The starting design is an 80-residue helical minibinder that lays its second and third helices against a mostly helical face of its target, a bacterial DUF3175 domain-containing protein. Every structure and outcome here is computed, and none has been measured.

Target sequence: MLDIEPDIFKSDDPEAVAASLKRSAERSRRRKGTPFQSAMSMLNFYVNRAGRNLPKSRRATLERAKRKLREAFGRKP

Starting binder: YSAEEFAEYLRKNIKAFVREYMAIKEKHRGALSSGLLVEIIEGIYARVARMLPGPSEEEEDAVHEEFLDLFIEELEKQEQ

Predicted complex (target, then binder):
Amino acid sequence: MLDIEPDIFKSDDPEAVAASLKRSAERSRRRKGTPFQSAMSMLNFYVNRAGRNLPKSRRATLERAKRKLREAFGRKP
Amino acid sequence: YSAEEFAEYLRKNIKAFVREYMAIKEKHRGALSSGLLVEIIEGIYARVARMLPGPSEEEEDAVHEEFLDLFIEELEKQEQ
């Protein structure tokens, strides 16, 4: 199970969101894929499940967090 | 499989993958955290991804994201 910090998806700072997800993915003992895959899955799943009720500013922050997550793992944007 | 052939396979089989997720989720009785749900999804992907041997990092990231997009879209349909 991934330990997601409870309020990280409420943050206004995309780098903080990405860093928290990276830490959670790297600390997971039950991770099935790479840490990057797990972190990206958590972010995409949250954005999708919250999507229709998500304020525009929150959605924009979380979309920027995807790019920061790629950068944190050395991936292309 | 090539990455393109694998992506096509994902598209053709996504309903079955979501049904597998639903069956696994039902076994856990009661509410599951988002982290456990993600672990189930990633477990299904990891099993199926063995069909794509030796992908480049860029190829694997791309097909994984396509899988997530397809999976989440189909999951929403089945949960309605």
């Amino acid at each position: 199970m991934l330990d997601i910090e409870p309020d990280i998806f409420k943050s206004d700072d995309p780098e903080a969101v990405a860093a928290s997800l990276k830490r959670s993915a790297e600390r997971s003992r039950r991770r099935k894929g790479t840490p990057f895959q797990s972190a990206m899955s958590m972010l995409n799943f949250y954005v999708n499940r919250a999507g229709r009720n998500l304020p525009k500013s929150r959605r924009a922050t979380l979309e920027r967090a995807k790019r920061k997550l790629r950068e944190a793992f050395g991936r292309k944007p | 499989y090539s990455a393109e052939e694998f992506a096509e396979y994902l598209r053709k089989n996504i309903k079955a993958f979501v049904r597998e997720y639903m069956a696994i989720k039902e076994k856990h009785r009661g509410a599951l955290s988002s982290g456990l749900l993600v672990e189930i999804i990633e477990g299904i992907y990891a099993r199926v991804a063995r069909m794509l041997p030796g992908p480049s990092e860029e190829e694997e990231d791309a097909v994984h994201e396509e899988f997530l997009d397809l999976f989440i879209e189909e999951l929403e349909k089945q949960e309605q």

On binder helix 2, S34, L37, V38 and I41 gather around target F45. Along helix 3, H64 hydrogen-bonds to target S41, L68 rests on target M40 and S41, and several acidic residues pair with target R70, R75 and K76. Each step mutates the parent, the best design so far.

Problem 1. Binder L37 lies against target F45, and binder V38 against target S41, M42 and F45. What do L37R and V38S do together?

Solution. They are predicted to be tolerated, without gain, so the parent stays. Binder R37 still meets the ring, and binder S38 hydrogen-bonds to target S41. New polar contacts may offset the lost packing.

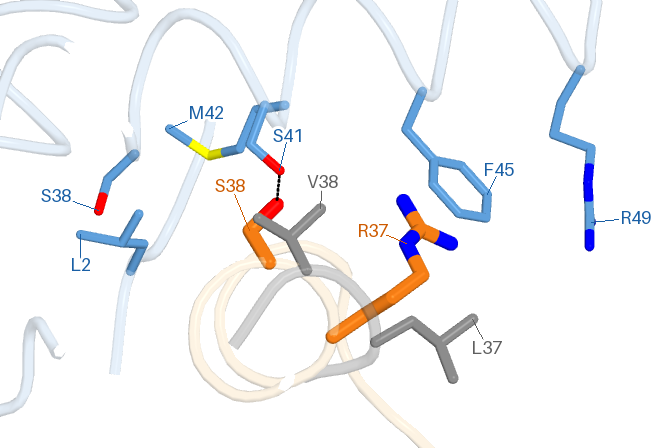
Binder L37R and V38S near target S41, M42 and F45, with old side chains gray, new ones orange and target residues blue. The close-ups each come from a single predicted structure, whose polar contacts are dashed; the text goes by what most predictions agree on, which may be fewer bonds.

Problem 2. Binder Y45, on helix 2, only grazes target Q37. How does Y45F fare?

Solution. It is expected to help greatly and is carried forward. Binder F45 now packs against target Q37, while binder E42 reaches target K32 and binder E57 shifts its packing to target T34. Removing the hydroxyl probably lets the ring settle closer.

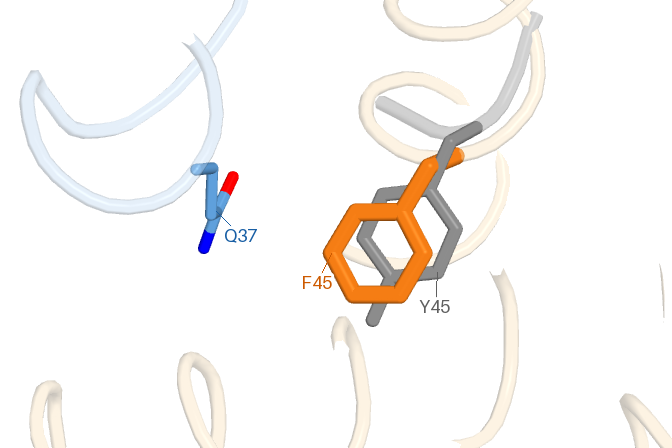
Binder Y45F beside target Q37.

Problem 3. Binder L36, on helix 2, has only marginal contact with target M1. What follows from L36E?

Solution. The variant is a better predicted binder and becomes the parent. E36 is just as peripheral, though binder S34 gains contact with target F45. The contacts explain little, but glutamate may suit an exposed position near a basic target.

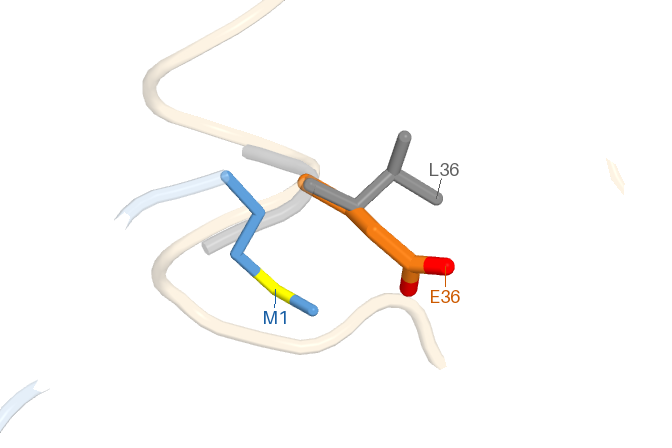
Binder L36E near target M1.

Problem 4. Binder G35 skims target M1 and M42. Binder D61 hydrogen-bonds to target T34 and Q37, leans on F36 and forms a salt bridge with R75. What is the effect of G35W with D61K?

Solution. The pair is predicted to be severely damaging, and no reliable bound arrangement emerges. Tryptophan may not fit where glycine sits, and lysine may repel target R75. Either could be responsible.

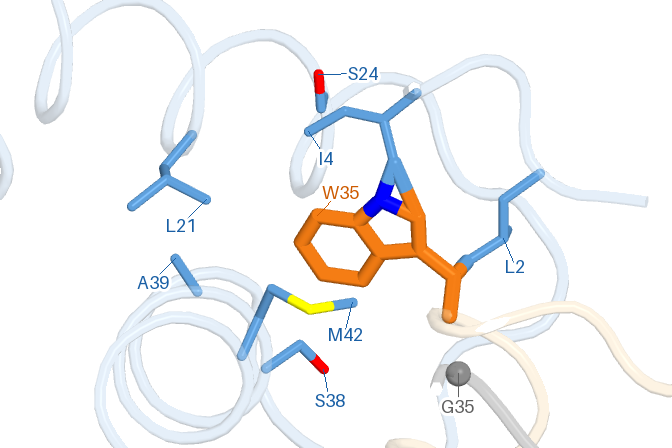
Binder G35W with target L2, I4, S38 and M42.

Problem 5. Binder V38 contacts target S41, M42 and F45, while binder D69 hardly reaches target N44. How does a variant with V38L and D69L compare?

Solution. It is a much poorer predicted binder. L38 keeps the same partners and L69 stays marginal, but binder S34 and L37 lose target F45. The larger residue at 38 might pry helix 2 away, though losing the acid at 69 could also matter.

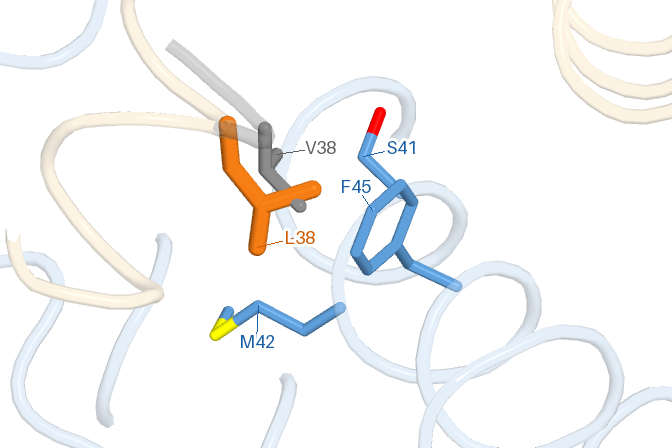
Binder V38L with target S41, M42 and F45.

Problem 6. Binder F45 sits against target Q37. What happens with F45H?

Solution. This mutation is expected to hurt badly. Histidine scarcely reaches target Q37, and binder A46 loses target K32. Since tyrosine also makes little contact here, the position seems to prefer a nonpolar ring.

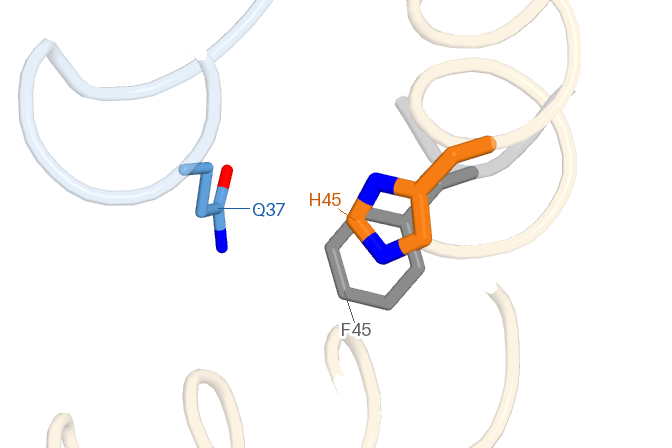
Binder F45H beside target Q37.

Problem 7. Binder G35 lies at the edge of target M1 and M42, and binder E57 rests on target T34. What comes of G35S plus E57N?

Solution. The result is a poorer predicted binder, even though S35 contacts target M1 and hydrogen-bonds to the backbone of target L2. Binder N57 only brushes target R75. The lost charge may outweigh the new bond, but this step cannot separate the mutations.

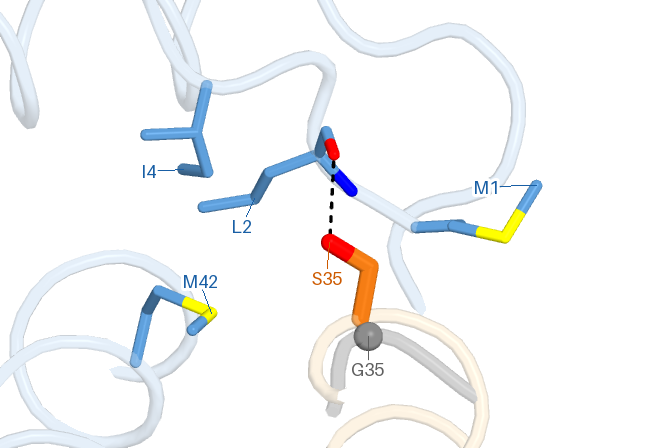
Binder G35S near target M1, L2, I4 and M42.

Problem 8. On helix 3, binder E65 touches target F36 and M40 and forms a salt bridge with R70. Does E65D change the prediction?

Solution. It is predicted to be neutral, and the parent keeps E65. Aspartate gives up target M40 but retains F36 and the salt bridge, suggesting that charge matters more than reach here.

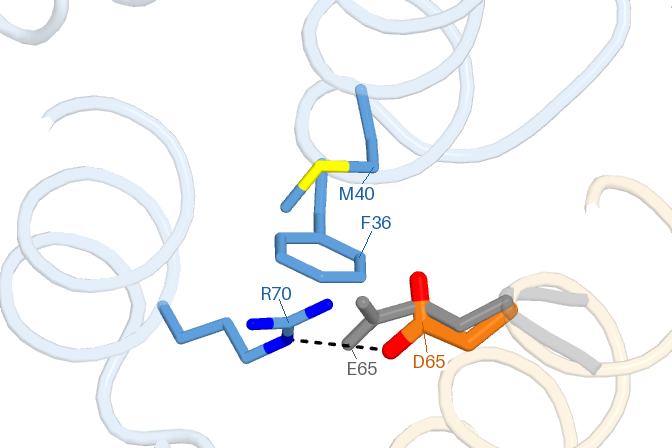
Binder E65D with target F36, M40 and R70.

Problem 9. Binder E57, early in helix 3, meets the target loop residue T34. How does E57Q alone fare?

Solution. The swap is predicted to be highly damaging. Q57 makes only glancing contacts, binder E58 comes off target R75, and binder D61 loses its hydrogen bond to target T34. Glutamine is about the size of glutamate, so the missing charge is the likely cause.

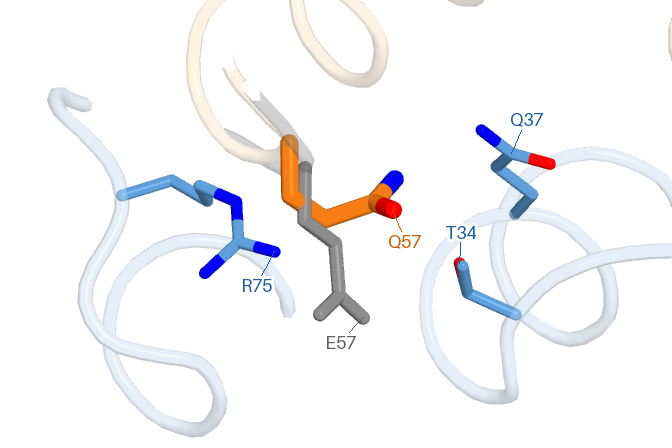
Binder E57Q near target T34, Q37 and R75.

Problem 10. Binder L68 nestles against M40, S41 and N44 on a target helix. What does L68R do?

Solution. It is expected to hurt considerably. Arginine keeps target M40 and S41 but loses N44, and more distant binder contacts with target K32, T34 and R75 drop away. A long, positive side chain probably fits this partly nonpolar patch poorly.

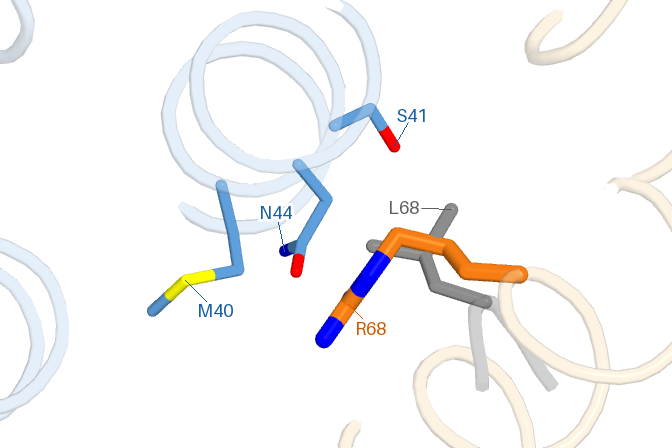
Binder L68R with target M40, S41 and N44.

Problem 11. Binder M22, on helix 1, has no consistent contact with the target. What is the outcome of M22L?

Solution. Predicted binding is essentially unchanged, and the mutation is not kept. Leucine makes no lasting target contact either, and presumably fills much the same role within the binder.

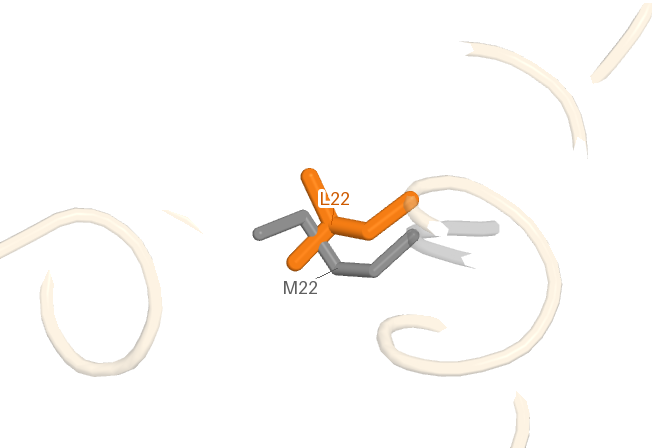
The M22L mutation on the binder.

Problem 12. Binder E42 touches target K32 and hydrogen-bonds to S41, while binder L68 covers target M40, S41 and N44. What about E42Y with L68Y?

Solution. This is a far poorer predicted binder. Y42 bonds to the backbone of target K32 and meets G33 and Q37 but leaves S41, and Y68 trades target M40 for F45. The bulky rings may disturb the fit, although neither can be singled out.

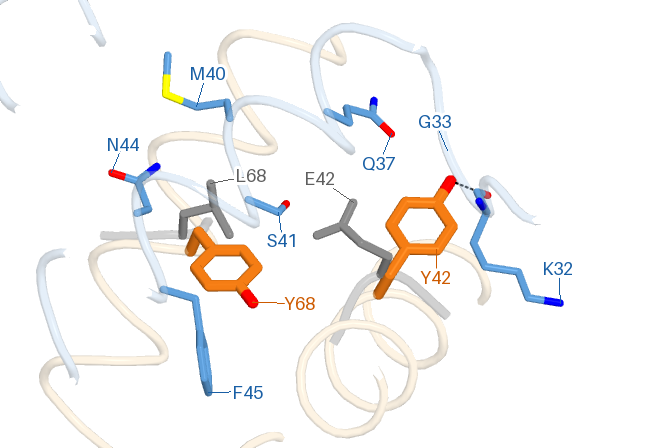
Binder E42Y and L68Y among target K32, Q37, M40, S41, N44 and F45.

Problem 13. Binder H64 lies against target Q37 and hydrogen-bonds to target S41. How does the design respond to H64T?

Solution. The mutation is predicted to be very damaging, and the binder can no longer be placed with confidence. Threonine is probably too short to span these two central target residues, and it is also less suited to a helix.

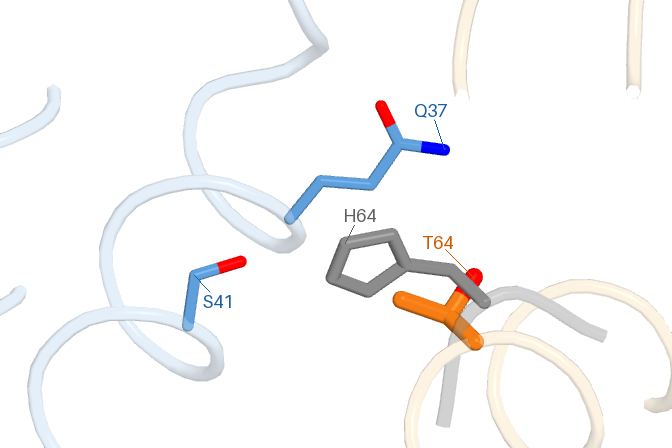
Binder H64T with target Q37 and S41.

Problem 14. Binder E57 contacts target T34 in the parent. What does E57Y bring?

Solution. It is expected to hurt substantially. Tyrosine lies against target R75, but binder D61 loses its bond to target T34 and binder E65 leaves target F36. Ring packing apparently cannot replace the negative charge.

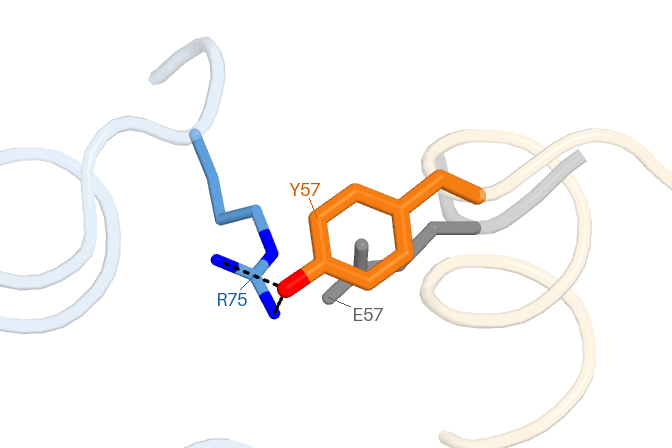
Binder E57Y near target R75, with the old binder overlaid on the new pose.

Problem 15. Binder D61 hydrogen-bonds to target T34 and Q37, touches F36 and pairs with R75. What results from D61E?

Solution. The variant is a much poorer predicted binder. Glutamate keeps target F36 and the salt bridge, but the hydrogen bonds disappear, and binder helix 2 loses contacts with target K32 and Q37. This site seems to need the short reach of aspartate as well as its charge.

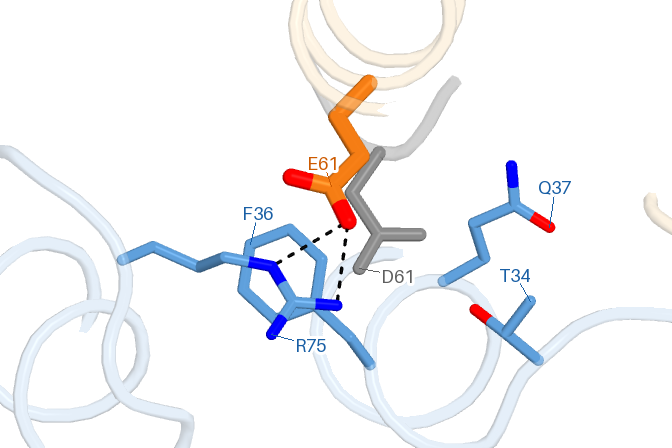
Binder D61E with target T34, F36, Q37 and R75.

Problem 16. Binder E57 rests on target T34, and binder I72 on target N44 and N48. How do E57D and I72H fare together?

Solution. They are predicted to be advantageous, and both are kept. D57 only skims target R75, while H72 packs against target F45 and N48. Binder H64 and E76 lose their hydrogen bonds to target S41 and N48, respectively. Retaining the acid while adding a ring beside target F45 may explain the gain, but neither mutation is tested alone.

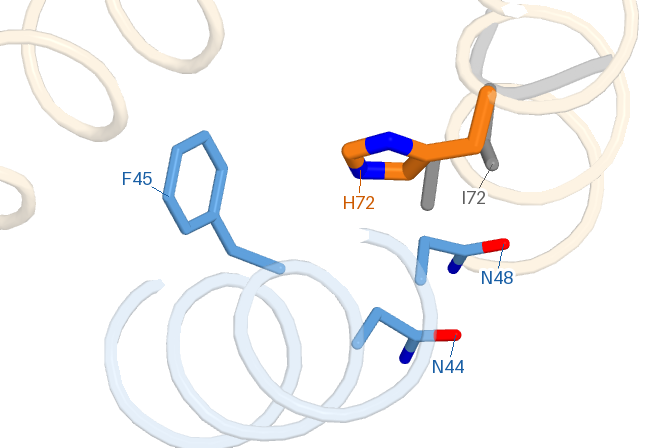
Binder I72H near target N44, F45 and N48.

The best design overall carries L36E, Y45F, E57D and I72H, and is a far better predicted binder than the start.

Final binder: YSAEEFAEYLRKNIKAFVREYMAIKEKHRGALSSGELVEIIEGIFARVARMLPGPSDEEEDAVHEEFLDLFHEELEKQEQ

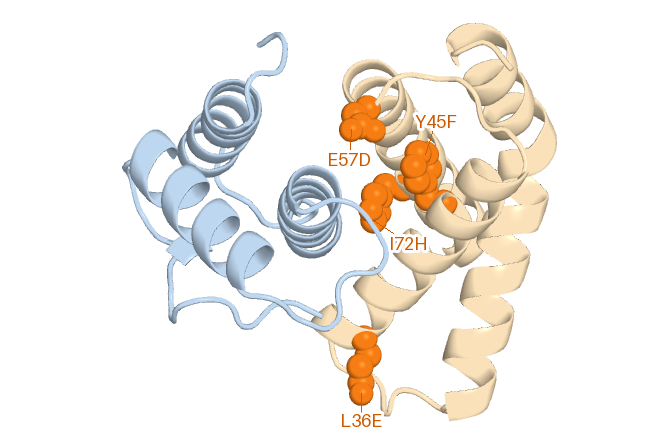
The final complex, with the target pale blue, the binder pale orange and side chains that differ from the start as orange spheres.

The predictions favor a binder that surrounds target F45 with mostly nonpolar side chains from positions 37, 38 and 41, although arginine at 37 with serine at 38 is tolerated. Histidine at binder 72 joins this patch in the best design. Along the target helix from Q37 to N44, they favor phenylalanine at binder 45, histidine at 64 and leucine at 68, with binder E42 bonding to target S41.

Toward target R70 and R75, the predictions favor acids: aspartate specifically at binder 61, and apparently either acid at 57 and 65. They argue against a neutral residue at 57, a polar ring at 45, threonine at 64 and arginine at 68. Larger side chains at binder 35, 38 and 42 also warrant caution, though that evidence comes only from paired mutations.